# Fitting a nanobody to a SnoaL-like domain

The target is a SnoaL-like domain-containing protein. The site considered here lies where a helix near its N terminus meets a beta strand, on a surface that mixes nonpolar and charged side chains.

Target sequence: MSDFDQMGIIVDWVDACRKGDIAALLDLYADDAQLECTCEGARRYRGRSEIEAYWQPRLSAFSLAGFGLEEIHPAPHGVHLEYSVAGALRIQASFGFSPDGKIRTTLCEPALQNAHDGCAC

Starting nanobody: EVQLVESGGGLVKPGGSLRLSCAASGFTFSDYAMAWFRQAPGKEREFVSAIFNGGFAYYADSVKGRFTISRDNAKNSLYLQMNSLRAEDTAVYYCARGPGGTFSTRADGFQYWGQGTLVTVSS

Predicted complex (target, then binder):
Amino acid sequence: MSDFDQMGIIVDWVDACRKGDIAALLDLYADDAQLECTCEGARRYRGRSEIEAYWQPRLSAFSLAGFGLEEIHPAPHGVHLEYSVAGALRIQASFGFSPDGKIRTTLCEPALQNAHDGCAC
Amino acid sequence: EVQLVESGGGLVKPGGSLRLSCAASGFTFSDYAMAWFRQAPGKEREFVSAIFNGGFAYYADSVKGRFTISRDNAKNSLYLQMNSLRAEDTAVYYCARGPGGTFSTRADGFQYWGQGTLVTVSS
Repeated sequence: MSDFDQMGIIVDWVDACRKGDIAALLDLYADDAQLECTCEGARRYRGRSEIEAYWQPRLSAFSLAGFGLEEIHPAPHGVHLEYSVAGALRIQASFGFSPDGKIRTTLCEPALQNAHDGCAC
Repeated sequence: EVQLVESGGGLVKPGGSLRLSCAASGFTFSDYAMAWFRQAPGKEREFVSAIFNGGFAYYADSVKGRFTISRDNAKNSLYLQMNSLRAEDTAVYYCARGPGGTFSTRADGFQYWGQGTLVTVSS
């Protein structure tokens, strides 16, 4: 069916986050990608420029606080990932893909309602 | 019955190398992600590396660049090549089977474990 391994792409995404490598992270995203963060009032980011603005400060914070893969699952239309920041904040991320194997959709949600640093997605 | 049997542990000097093996039986090996964990005395089991059923590998930061996980589906075997060994790598190493095509980096996400093989890194 697919000429690409979606799970492998998300392992690369995790690696880019662990390294704080914004260029490598953005290379995984489609030009027309969309990202939704369900922090206060749910925000949407459209296109690579807005997605860069979303991830740049977060990747800097991941470098300081630590970033870890907790679980990863294939899903009917993409990949589900649970990751952690600072060993405590758990975030669920759902990824959808374009036909050519780029990340087209990302939905980030806090795994725990009582994450007290606000939205860490 | 699912069985995982580790071998290849031993005593080695710092900077040395060892290759661990895990022989698997009782399930369709090629359908599962496989992992290595380790446990130092007095500590909890710690994630080392995993390899997906498609062959992609993931490593803990402490071993990345020094350890290489691999699998041979025809032989129902999982391997861990350990290079540039350090004293802090001393531990019992365990082979573990992932749950149904997925995996976790937490030990409590695994139900099937081998008995372990001891690796000692000492002068």

All structures and binding effects described here are predicted by computation, not measured in a lab. Residues are numbered sequentially along each chain, without an antibody numbering scheme. Each variant is made from the best design so far and compared with it.

## The binder's CDR2 and CDR3 loops

The first variant pairs F52V in CDR2 with R106I in CDR3, and it ranks worse than the start. An aromatic ring and a positive charge both give way to branched, nonpolar side chains. Neither design has a reliable predicted placement on the target, so contacts cannot explain the difference.

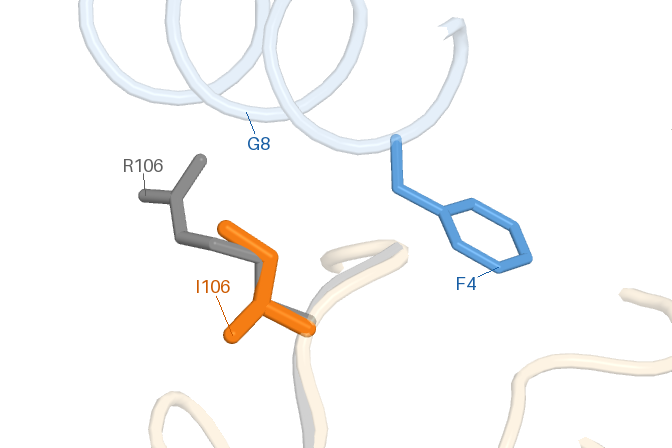
R106I near target F4 and G8, with the starting binder overlaid on the variant's pose, the old side chain in gray, the new one in orange and target residues in blue. Here and below, any dashes link polar atoms that lie close in one sampled model; some don't hold up in repeat predictions, and the text doesn't count them.

F52P, on its own, is disfavored by the calculation. Proline removes the aromatic ring and restricts the backbone of CDR2, but with the pose still uncertain, it is unclear whether either change is the cause.

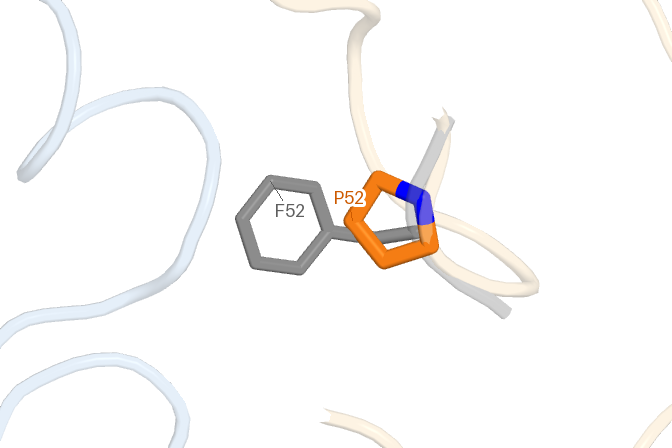
F52P, with the starting binder overlaid on the variant's pose and no target residue near enough to draw.

With R106Y, computed binding goes down. This CDR3 position trades a flexible, charged side chain for a neutral aromatic one, and again there is no dependable interface to interpret.

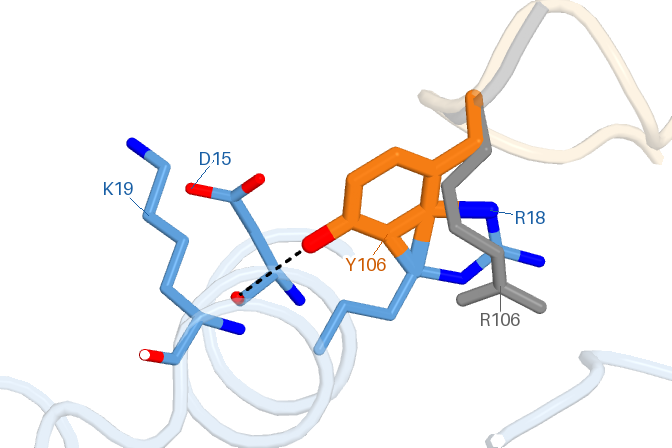
R106Y near target D15, R18 and K19, with the starting binder overlaid on the variant's pose.

Changing neighboring CDR2 tyrosines together, Y58F and Y59K, is expected to hurt. One loses its hydroxyl and the other becomes positively charged. The binder's placement remains unresolved, and the pair alone cannot show which mutation matters.

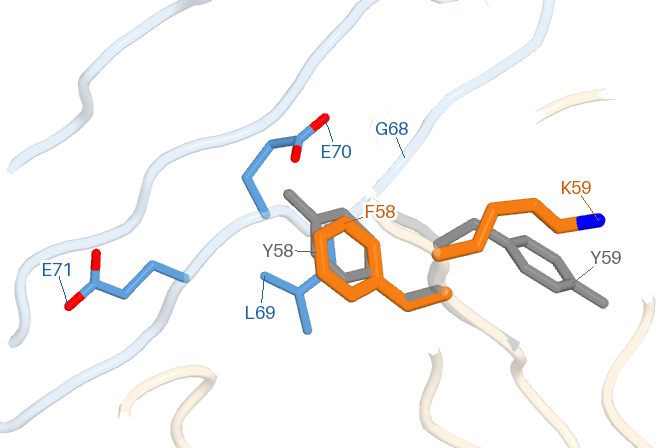
Y58F and Y59K near target G68 through E71, with the starting binder overlaid on the variant's pose.

Y58F by itself also ranks worse. Only the hydroxyl is removed, which suggests that this group is useful, although no trustworthy pose shows what it does.

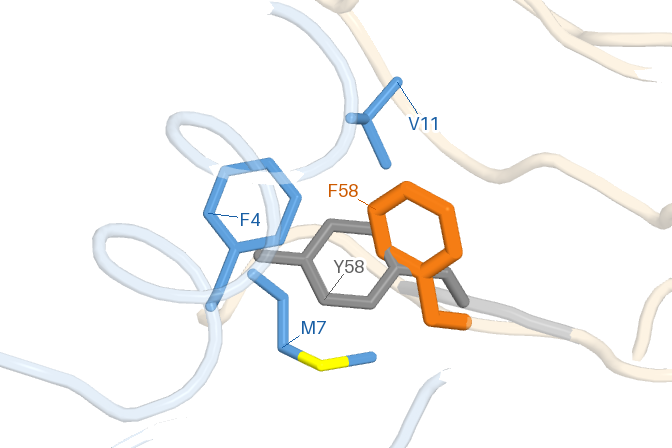
Y58F near target F4, M7 and V11, with the starting binder overlaid on the variant's pose.

At the same position, Y58M lowers computed binding. A flexible, nonpolar chain appears to be no substitute for tyrosine, though the modelled complex is too uncertain to say why. The start remains the best design so far.

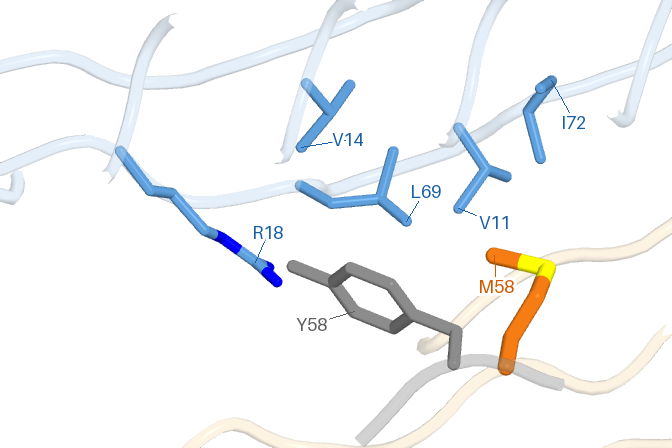
Y58M with target V11, V14, R18, L69 and I72.

## Along the target's strand and N-terminal end

The next variant combines Y59F in CDR2 with F103I in CDR3, and it ranks far better. The nanobody now has a well-defined placement. Its F59 makes a backbone hydrogen bond to R18 on the target's helix, while its I103 rests against target I72 and forms a backbone-to-backbone hydrogen bond with it.

Isoleucine branches close to the backbone and tends to favor extended conformations, so it may help CDR3 line up with the target's strand. Neither mutation is tested alone, however, so the credit belongs to the pair. Both are carried forward.

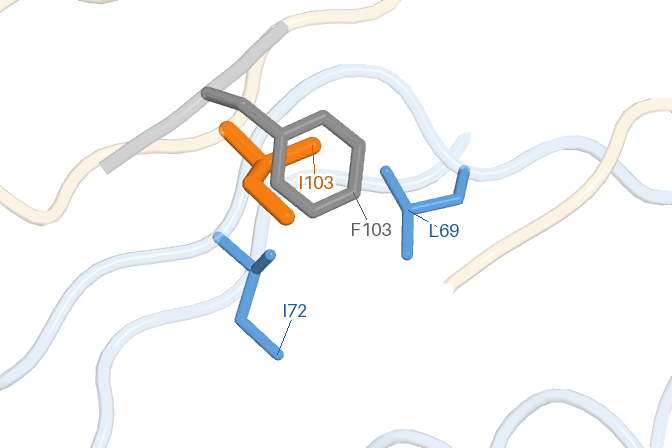
F103I with target L69 and I72.

One position further along CDR3, S104H is disfavored by the calculation. Serine only grazes target E70 and E71, whereas histidine lies against E71 and hydrogen bonds to it. Elsewhere, though, binder F52 loses its packing with target V11, binder N53 with target F4, and binder T102 with target E71. Making room for the ring may cost more across the interface than the new bond returns.

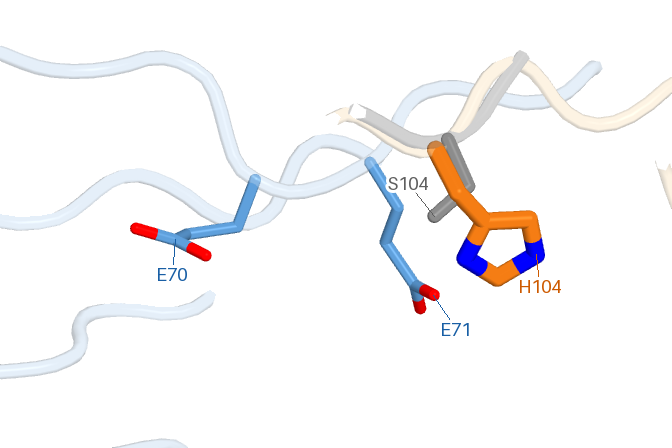
S104H with target E70 and E71.

G54I, in CDR2, sends computed binding sharply down. The glycine makes only glancing contact with target F4, and with isoleucine the binder can no longer be placed reliably. The loop may lack room for a side chain here, or it may need a backbone shape that glycine adopts more easily.

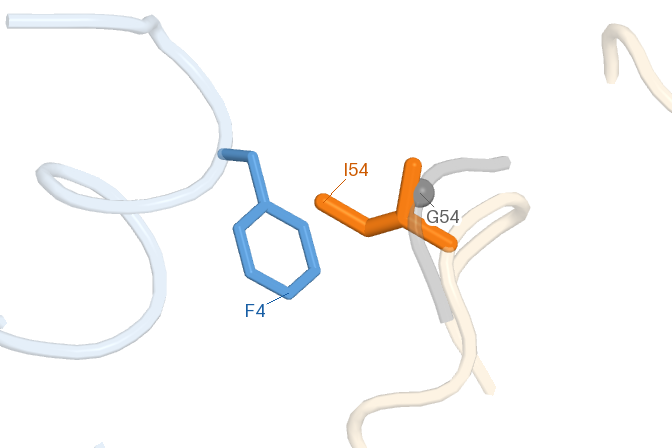
G54I with target F4.

The CDR3 mutation G109R ranks better. Glycine has no consistent contact with the target, but arginine reaches target E71, lying against it and forming a salt bridge. A long, positive side chain plausibly suits this acidic stretch of strand.

The surroundings shift too. Binder S104 gains a hydrogen bond to target E71, and binder Y58 meets target V11. Binder F52 exchanges target V11 and I72 for P74, while binder N53 leaves target F4. The benefit may therefore extend beyond the salt bridge. G109R joins the best design so far.

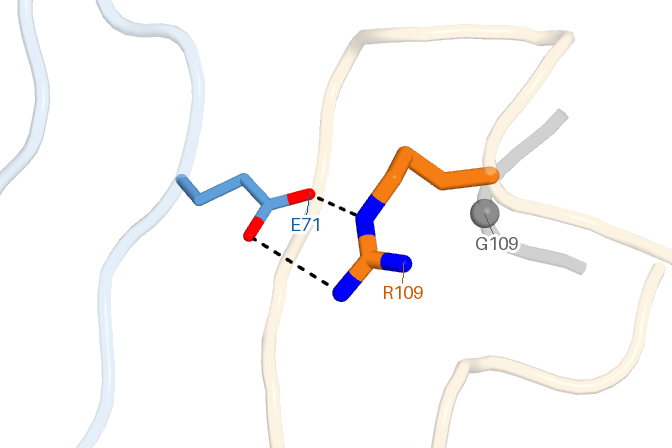
G109R with target E71.

## Where the helix meets the strand

Y58E in CDR2 is strongly disfavored by the calculation. The tyrosine sits against target V11 and L69 and hydrogen bonds to R18. Glutamate forms a salt bridge with R18 and keeps the L69 contact, but gives up V11. Although binder N53 regains target F4, packing is lost between binder I103 and target I72, and between binder R106 and target E70.

Together with the earlier phenylalanine and methionine variants, this suggests that position 58 benefits from having both a broad ring and a polar tip. A complementary charge does not appear to replace that combination.

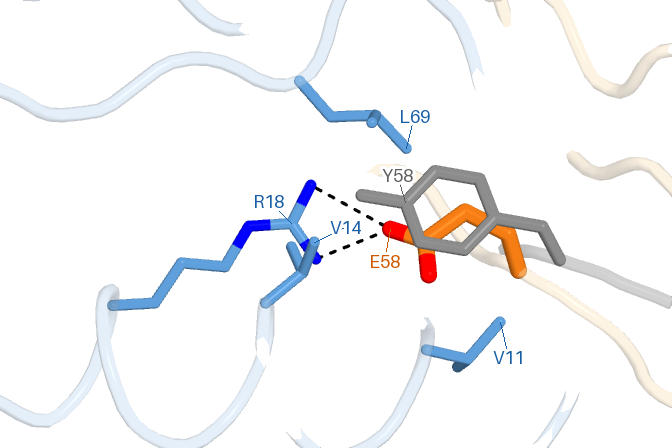
Y58E with target V11, V14, R18 and L69.

In CDR3, the double mutation S104N and T105R ranks far worse. Before the change, binder S104 touches target E71 and hydrogen bonds to it. Binder T105 hydrogen bonds to the backbone of target L69 and E70, and its own backbone pairs with that of E70. The variant has no dependable pose. Larger side chains may prevent this close approach, though their separate effects are unknown.

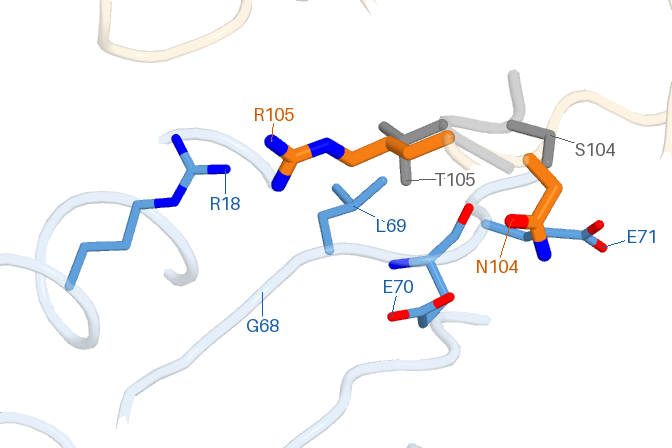
S104N and T105R near target R18 and G68 through E71, with the variant overlaid on the earlier design's pose.

The single mutation T105Y is expected to hurt a great deal, and it too leaves the binder's placement uncertain. Tyrosine keeps a hydroxyl but carries it at the far end of a bulky ring, probably too far out to reproduce threonine's bonds to the target backbone.

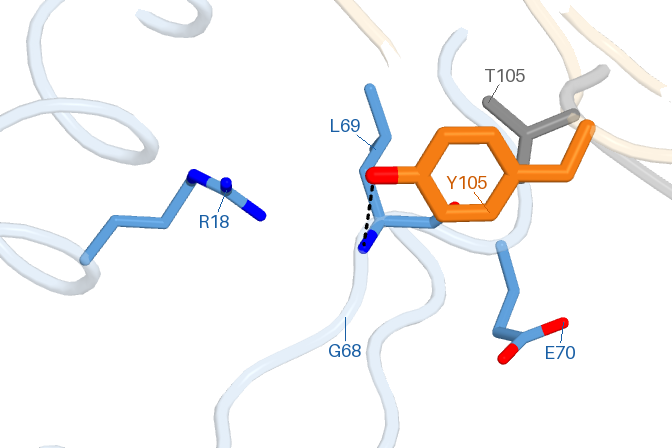
T105Y with target R18, G68, L69 and E70.

## From the start of the helix to the strand edge

With F56T in CDR2, computed binding goes up. Phenylalanine lies across target F4, G8 and V11, while threonine hydrogen bonds to target D5 and nestles against M7. Binder Y58 also gains packing with target V14 and R18. The smaller, partly polar residue may let CDR2 settle more favorably along the helix, even at the cost of an aromatic contact. F56T is carried forward.

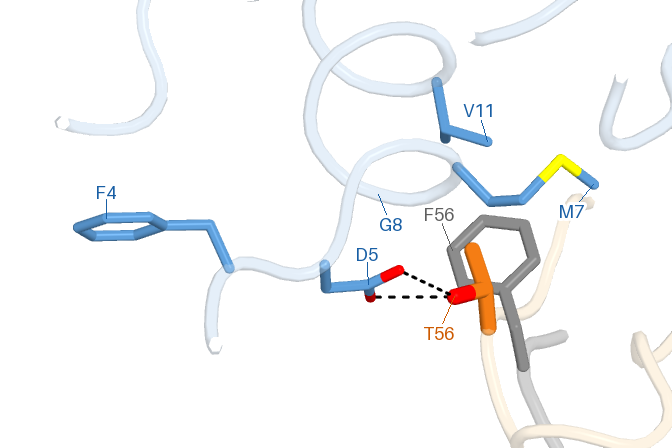
F56T with target F4, D5, M7, G8 and V11.

Back in CDR3, T105N ranks far worse. In the best design so far, threonine rests against target L69 as well as bonding to the backbone of L69 and E70. Asparagine merely brushes those residues. Elsewhere, binder S104 gains a hydrogen bond to the target's E70 backbone, binder F52 moves from target P74 to I72, and binder K64 is no longer close to the like charge of target R18.

These shifts evidently do not compensate. Since a modestly sized polar residue fares badly, as tyrosine does, position 105 seems to depend on threonine's particular shape, with a hydroxyl and a methyl group held close to the backbone.

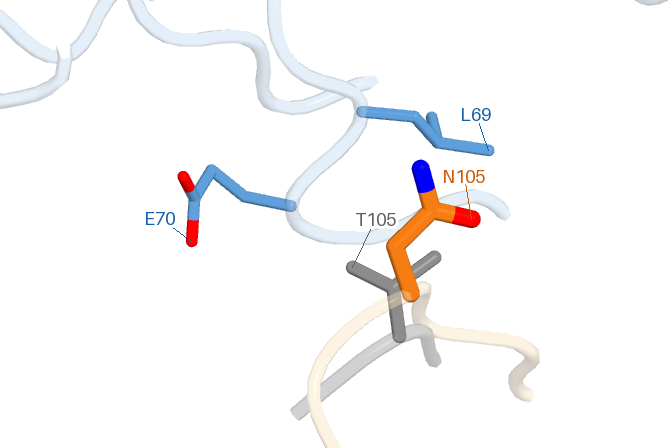
T105N with target L69 and E70.

## The interface as a whole

The best design overall carries F56T, Y59F, F103I and G109R. It ranks far better than the start, and its interface is predicted with confidence.

Final nanobody: EVQLVESGGGLVKPGGSLRLSCAASGFTFSDYAMAWFRQAPGKEREFVSAIFNGGTAYFADSVKGRFTISRDNAKNSLYLQMNSLRAEDTAVYYCARGPGGTISTRADRFQYWGQGTLVTVSS

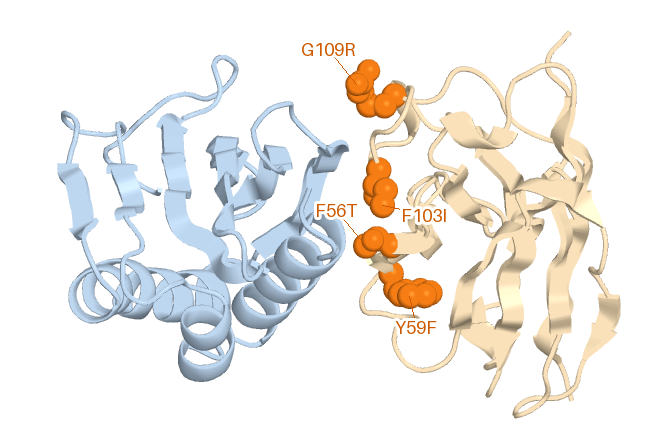
The whole final complex, with the target in pale blue, the binder in pale orange and side chains that differ from the start as orange spheres.

Along the target's strand, the predictions favor a CDR3 that comes close enough to pair backbones. Binder I103 does this with target I72, and binder T105 with target E70. Both are compact, branched residues, though the support for I103 comes jointly with F59. Between them, a small serine is preferred to histidine. Binder T102 contacts target E71 and H73, and a long, positive side chain at 109 complements E71. Binder R106 lies against target E70, albeit near the like charge of target R90.

On the helix, the predictions favor a small, partly polar threonine at binder position 56, facing target D5 and M7. They also favor tyrosine at 58, whose ring meets target V14, R18 and L69 and whose hydroxyl can bond to R18. Binder F52 spans target M7 and P74, and the backbone of binder F59 engages R18. Framework residues D61 and K64, which are never varied, add salt bridges to target R18 and D15, respectively.

The calculations argue against adding bulk at binder positions 54 and 104, against replacing T105 or Y58 and, on less certain structural grounds, against the substitutions tried at 52 and 106. A new hydrogen bond or salt bridge is most likely to be favored when the close fit to both helix and strand survives.